The binder, a nanobody, covers a mixed surface on the HicA protein of a Chloroflexota bacterium: helices bearing tyrosines, loops bearing aspartates, and the stretch leading into an acidic C-terminal tail.

Target sequence: MSTLARRQKLYGKISNKRCKNVRFKDICALLEMYDWVLDRIARNSHYIYVHQDYEGIVNIPRPHDSPNVKLPYCRNALRAIQEVINDDE

Starting binder: DVQLVESGGGLVQAGGSLGLSCAASGTLKRNPNMGWYRQAPGKQREMVATSRSNGKTNYADSAKGRFTISRDNAKNTVYLQMNSLKPEDTAVYYCNYIIRRLDGPTESYWGQGTQVTVSS

Folding the sequences together gives this model.
Amino acid sequence: MSTLARRQKLYGKISNKRCKNVRFKDICALLEMYDWVLDRIARNSHYIYVHQDYEGIVNIPRPHDSPNVKLPYCRNALRAIQEVINDDE
Amino acid sequence: DVQLVESGGGLVQAGGSLGLSCAASGTLKRNPNMGWYRQAPGKQREMVATSRSNGKTNYADSAKGRFTISRDNAKNTVYLQMNSLKPEDTAVYYCNYIIRRLDGPTESYWGQGTQVTVSS
């Protein structure tokens, strides 16, 4: 499976409105597949992502007692991914 | 196919100014993000300035207040006006045009680079 095909499969899974559980490693991988870069790991294991075409940061906290990231962080990451896209074909 | 050609580099004394330009040949299907990057000897390539298709700009801290990115979409051309140049600005400067797709491949084009040398 190509890198693009893996990205699109992961995006489809995470962006599904019915998706209730998003693994930390999956949202981080998705960000990286859309060219987001891990800038630093802040206190309490908060992963800070940046992108050359985005003002600001995206924060993904590493969960302590679950593999899953709380949905508001995932929704914010998806919004940021979409913000750097050159639209509309 | 799309090719990028930078121009405007050269030798300039510290405190001086240079204007860089980068023109795309060929047909772009949509308005790209355009940017300037630089690489000094022994260093990694770093962002200098970007101009998004939506008009937003971003500058590296080292460029803020001294450099201005602008673009002419009709000519598929991006510019970098560099003022108050310092020896540490010495580098090969590259332009980059990028089209990012949510549901398709990213298109990224790089120029060959233009040398900027700032003497003290």
């Amino acid at each position: 499976m190509s890198t693009l095909a893996r990205r699109q499969k992961l995006y489809g899974k995470i962006s599904n409105k019915r998706c209730k559980n998003v693994r930390f490693k999956d949202i981080c991988a998705l960000l990286e597949m859309y060219d987001w870069v891990l800038d630093r790991i802040a206190r309490n294991s908060h992963y800070i992502y940046v992108h050359q075409d985005y003002e600001g940061i995206v924060n993904i906290p590493r969960p302590h007692d679950s593999p899953n990231v709380k949905l508001p962080y995932c929704r914010n990451a998806l919004r940021a991914i979409q913000e750097v896209i050159n639209d509309d074909e | 196919d799309v090719q990028l050609v930078e121009s405007g580099g050269g030798l300039v004394q510290a405190g001086g100014s240079l204007g860089l330009s980068c023109a795309a040949s060929g047909t772009l299907k949509r308005n790209p993000n355009m940017g300037w990057y630089r690489q000094a000897p022994g260093k990694q390539r770093e962002m200098v300035a970007t101009s998004r298709s939506n008009g937003k700009t971003n500058y590296a801290d080292s460029a803020k207040g001294r450099f201005t990115i602008s673009r002419d979409n009709a000519k598929n051309t991006v510019y970098l006006q560099m003022n108050s140049l310092k020896p540490e600005d010495t580098a090969v400067y590259y332009c980059n045009y990028i089209i990012r797709r949510l549901d398709g491949p990213t298109e990224s084009y790089w120029g060959q680079g233009t040398q900027v040398t700032v003497s003290s």

Residues are numbered sequentially along each chain, not by an antibody scheme. All structures and effects on binding are a prediction model's best guesses, not measurements.

At the start, the binder's CDR3 loop runs from Arg100, paired with the target's Asp35 and Asp53, to Pro105, resting on the target's Leu4. CDR1 and CDR2 both reach the target's Asp53 and Asn86.

## Mutant 1: R100W/G104A

The predicted effect of R100W/G104A is that binding gets stronger. Trp100 gives up arginine's salt bridges but spreads its ring against the target's Asp35, His51, Gln52, Asp53 and Ile85, and hydrogen-bonds to Asp53. Ala104 keeps glycine's backbone hydrogen bond to target Arg7. Broader packing may help, though neither change is tested alone. Both carry forward into the current lead.

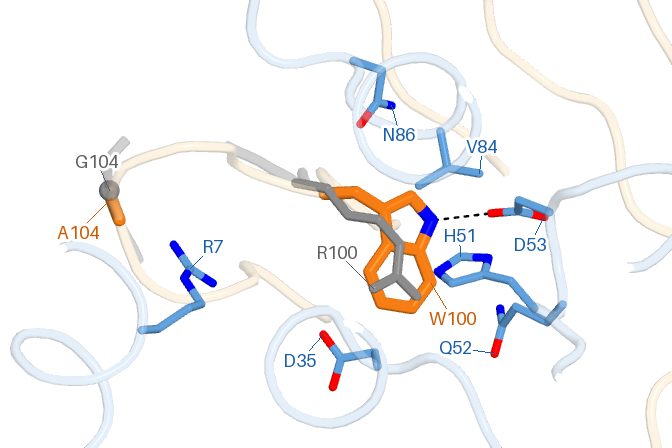
R100W/G104A, with old side chains in gray, new ones in orange, and target residues including Arg7, Asp35 and Asp53 in blue. Throughout, dashed lines are the polar contacts of just the one model drawn; only those that persist from model to model count as bonds in the text.

## Mutant 2: W100F

When introduced into the current lead, W100F is predicted to impair binding. Phenylalanine touches the same target residues but lacks tryptophan's ring NH, and the hydrogen bond to target Asp53 disappears. This acidic patch seems to want a donor as well as bulk.

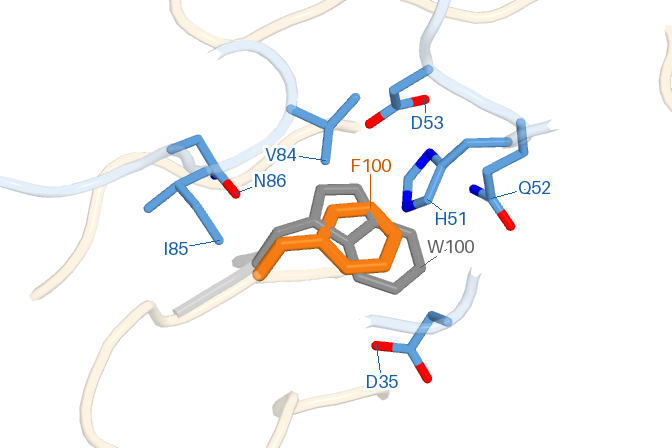
W100F among the target's Asp35, His51, Asp53 and Ile85.

## Mutant 3: R52K/I98S

R52K/I98S yields a binder expected to grip far less firmly than the current lead. Arg52 lay against target Asp53 and bonded to its backbone, while Ile98's backbone bonded to target Asn86. Lysine lacks arginine's flat, multi-donor tip, and serine may support CDR3 less well, but the mutant cannot be placed reliably, so the cause stays open.

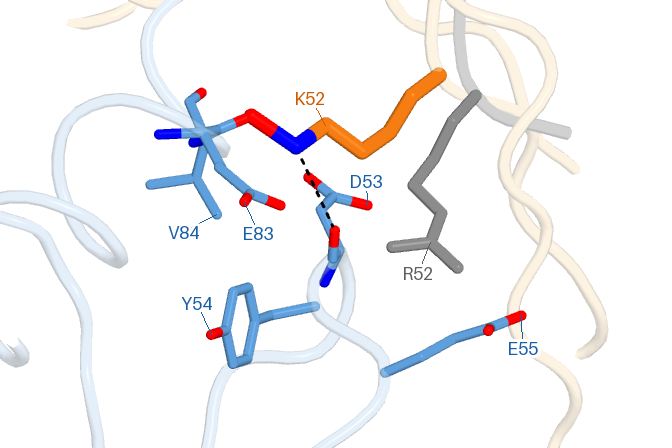
R52K near the target's Asp53, Glu55 and Glu83.

## Mutant 4: A104V

Consider A104V, which sharply worsens predicted binding relative to the current lead. The backbone bond to target Arg7 survives, so local contacts don't explain the drop. Valine's branching close to the backbone may distort the loop, which would fit binder residues 98 and 99 losing contacts with the target's tail.

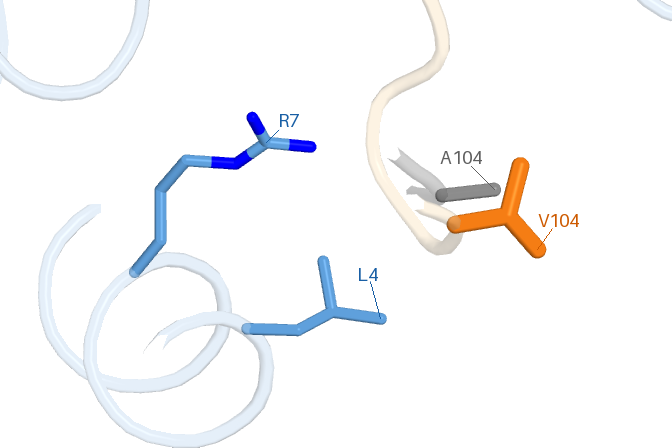
A104V beside the target's Leu4 and Arg7.

## Mutant 5: L102F/D103E/A104I

The binder with L102F/D103E/A104I is expected to bind far less avidly than the current lead. Leu102 nestled against the target's Tyr11, Tyr34 and Ile85, where phenylalanine may be too bulky. Glu103 retains a negative charge that sat near target Asp87, and Ile104 branches like valine. With no dependable model of the complex, any of them could be responsible.

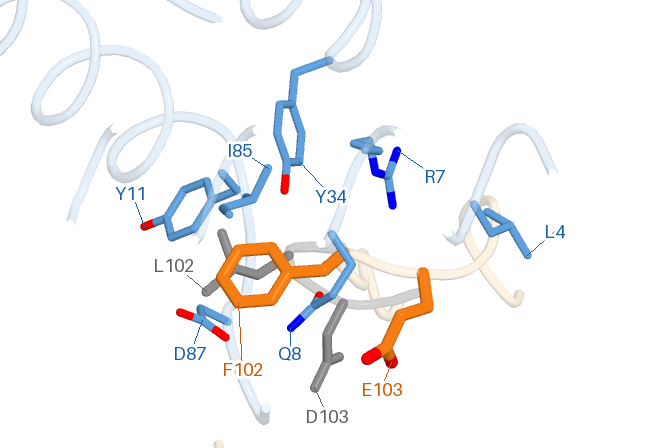
L102F/D103E with the target's Tyr11, Tyr34, Ile85 and Asp87.

## Mutant 6: S53T/R101N/L102N

The computed effect of S53T/R101N/L102N is much weaker binding than the current lead's. Ser53 only grazed the target, whereas Arg101 leaned on target Asp87 and Leu102 occupied the tyrosine patch. A polar asparagine probably suits that greasy spot poorly, but the changes come together and the new arrangement is uncertain.

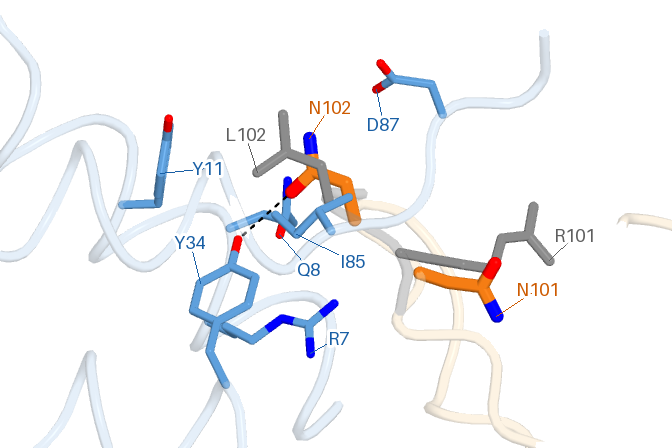
R101N/L102N with the target's Arg7, Tyr11, Tyr34 and Asp87.

## Mutant 7: K56A/W100F

Introduced into the current lead, K56A/W100F impairs modelled binding. Lys56 made only glancing contact with target Glu83, and alanine makes no lasting contact. Phe100 again lacks the hydrogen bond to target Asp53. Since W100F alone also fares worse, it could account for this result.

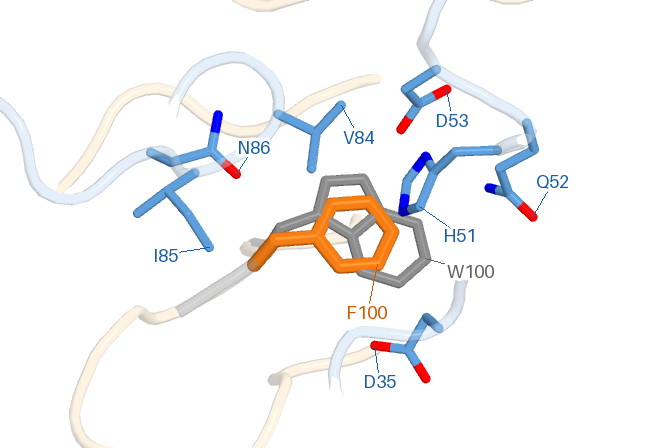
W100F beside the target's Asp35, His51, Gln52 and Asp53.

## Mutant 8: P32N

P32N gives a binder predicted to hold the target less firmly than the current lead. Either residue just brushes target Asn86, but the binder's neighboring Asn31 and Asn33 both lose their hydrogen bonds to it. Proline's rigid ring plausibly keeps CDR1 in shape for those bonds.

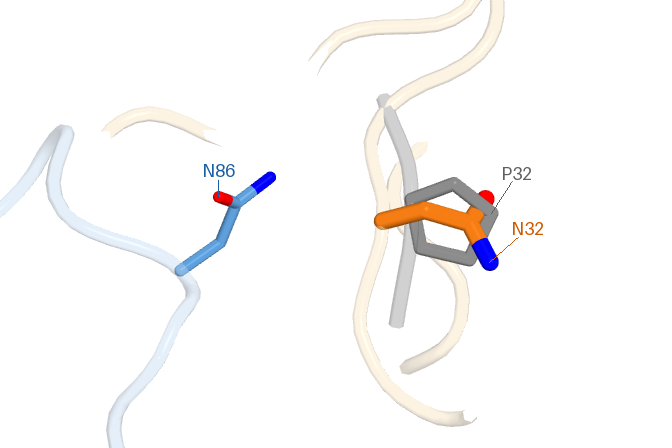
P32N next to the target's Asn86.

## Mutant 9: N31Q

Consider N31Q, which is predicted to improve binding. The longer glutamine keeps the same backbone bond to target Asn86, so any benefit looks indirect. Binder Ser53 gains a hydrogen bond to that asparagine and Lys56 a salt bridge to target Glu55, although other contacts vanish, including binder Tyr37's bond to target Gln52. N31Q joins the current lead.

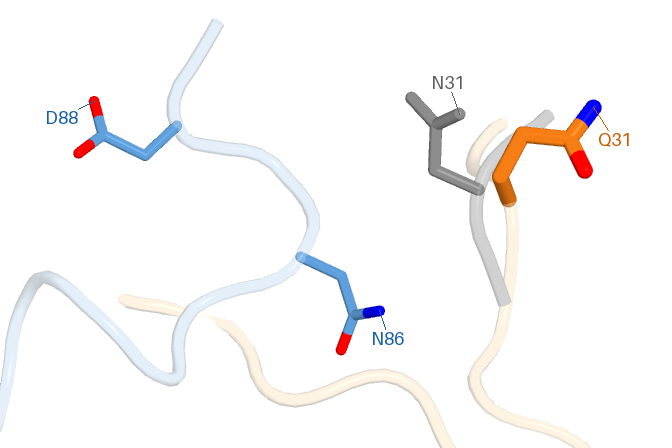
N31Q near the target's Asn86 and Asp88.

## Mutant 10: W100R

With W100R, the binder is expected to bind less avidly than the current lead. Arginine restores the salt bridges to the target's Asp35 and Asp53 but gives up packing against its Gln52, and binder Ile99 leaves target Asn86. In this version of the loop, charge pairing apparently does not make up for the broad ring.

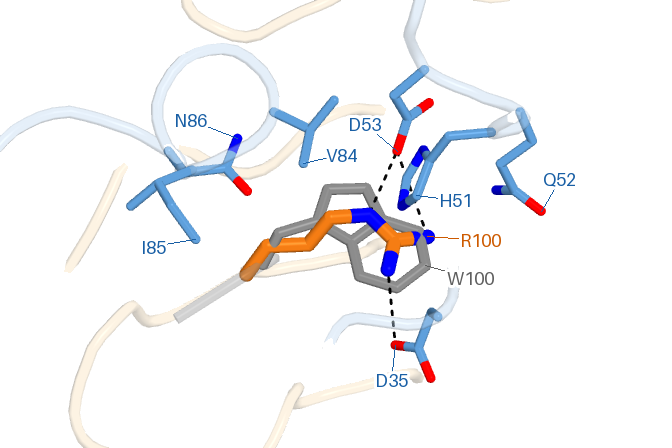
W100R among the target's Asp35, His51, Gln52 and Asp53.

## Mutant 11: W100R/A104R/S108N

The predicted effect of W100R/A104R/S108N is weaker binding than the current lead's. Arg100 again pairs with both target aspartates, Arg104 keeps the backbone bond to target Arg7, and position 108 has no stable contact before or after. Binder Thr106 loses its bond to target Asp35. The outcome resembles that of W100R alone.

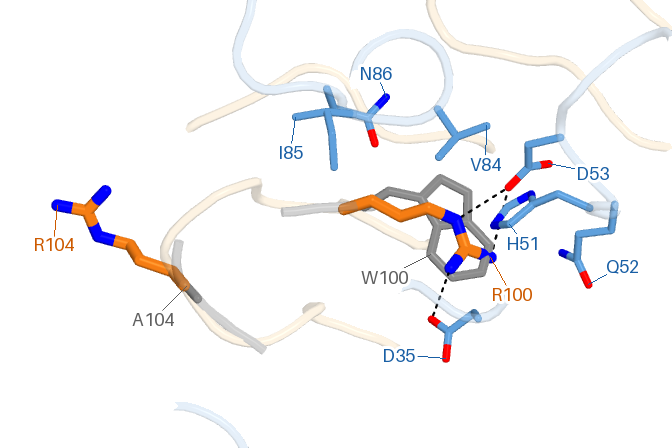
W100R/A104R, with the target's Asp35, His51 and Asp53.

## Mutant 12: P105W

Placed in the current lead, P105W severely impairs predicted binding. Proline rested against target Leu4, and the mutant finds no convincing position on the target. A large tryptophan may not fit there, or CDR3 may need proline's backbone restraint.

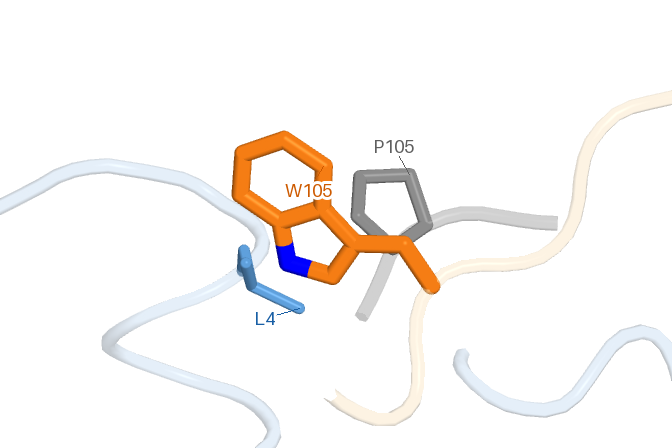
P105W laid onto the earlier design's pose, beside the target's Leu4.

## Mutant 13: W100R/L102I/A104R

W100R/L102I/A104R yields a binder predicted to grip more firmly than the current lead. Ile102 stays against the target's Tyr11 and Ile85 but drops leucine's backbone bonds and its packing against target Tyr34. Arg100 now lies against that tyrosine, bridges to both aspartates and bonds to the backbone of target Val84. Arg104's backbone still holds target Arg7.

Mutant 11 has the same two arginines, which suggests that Ile102 lets Arg100 settle differently, though that mutant also differs at position 108. All three changes enter the current lead.

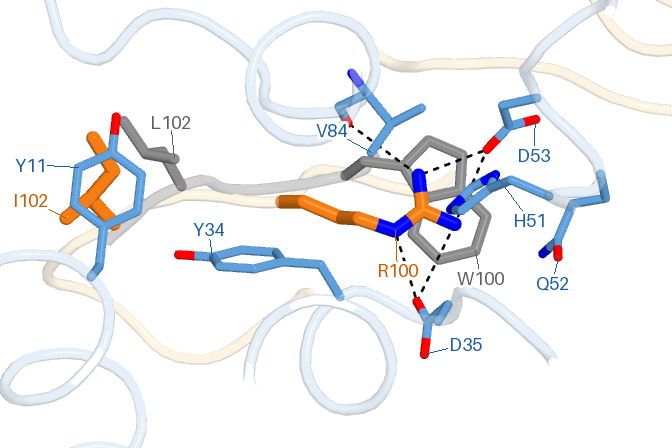
W100R/L102I with the target's Tyr11, Tyr34, Asp35, Asp53 and Val84.

## Mutant 14: R30P/I98V

Consider R30P/I98V, which leaves predicted binding about the same. Arg30 hardly reached the target, while Pro30 lies along its Asn86, Asp87 and Asp88. Position 98 remains marginal. Hydrogen bonds lost from binder Ser53 and Arg100 may offset the new packing, and the current lead stays as it is.

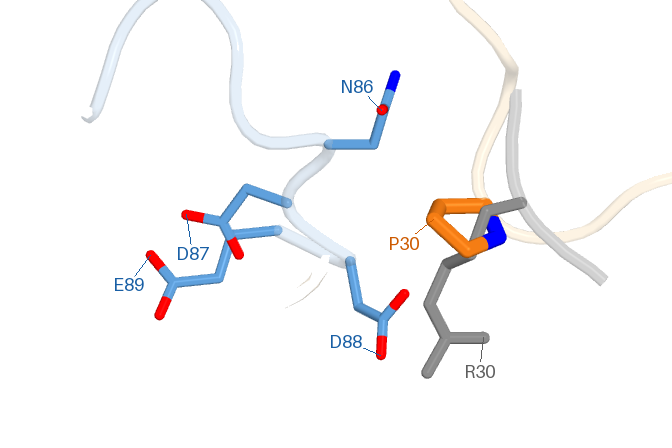
R30P beside the target's Asn86, Asp87, Asp88 and Glu89.

## Mutant 15: R52I/S53N/I98F

The binder with R52I/S53N/I98F is expected to bind much less avidly than the current lead. Arg52 formed a salt bridge with target Glu83 and bonded to the target backbone there and at Asp53. Isoleucine can do neither and merely touches Asp53. Binder Asn53 loses serine's bond to target Asn86, and Phe98 remains peripheral. The lost polar contacts in CDR2 are a plausible cause.

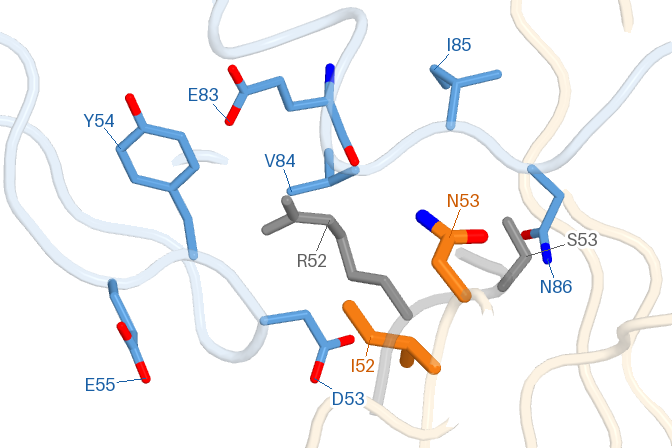
R52I/S53N near the target's Asp53, Glu83 and Asn86.

## Mutant 16: I102L/D103T

The modelled effect of I102L/D103T is far weaker binding than the current lead's. Leucine regains its backbone bonds and its packing against target Tyr34, but Thr103 loses aspartate's hydrogen bond to target Gln8. Binder Asn33 and Thr50 also lose the contacts gained in mutant 13. This fits a preference for Ile102 alongside Arg100, although D103T may contribute.

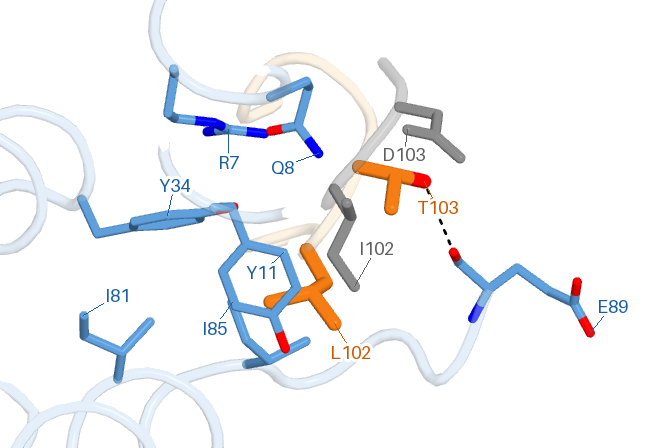
I102L/D103T with the target's Arg7, Gln8, Tyr11 and Tyr34.

## What this target wants

The best design overall is mutant 13, which differs from the start by N31Q/L102I/G104R. It is predicted to bind far better than the starting binder, and its interface is modelled with confidence.

Final binder: DVQLVESGGGLVQAGGSLGLSCAASGTLKRQPNMGWYRQAPGKQREMVATSRSNGKTNYADSAKGRFTISRDNAKNTVYLQMNSLKPEDTAVYYCNYIIRRIDRPTESYWGQGTQVTVSS

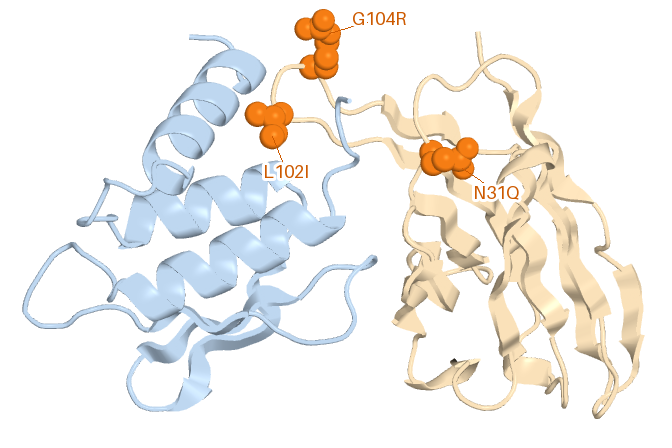
The final complex, with the target in pale blue, the binder in pale orange and side chains that differ from the start as orange spheres.

The predictions favor hydrogen-bond donors facing the target's acidic residues. At binder position 52, that means arginine reaching target Asp53 and Glu83. At position 100 the choice depends on the rest of the loop: tryptophan does better beside Leu102, while arginine serves in the best design beside Ile102 and Arg104. Position 102 appears to need an aliphatic side chain against the target's Tyr11 and Ile85.

Around that core, the predictions favor the binder's Gln31, Asn33 and Ser53 bonding to target Asn86, Asp103 bonding to target Gln8, and prolines at 32 and 105. They argue against phenylalanine at 100 and valine at 104. Less certainly, since these changes come only in combinations, they also argue against replacing Arg52 or putting an aromatic or polar side chain at 102.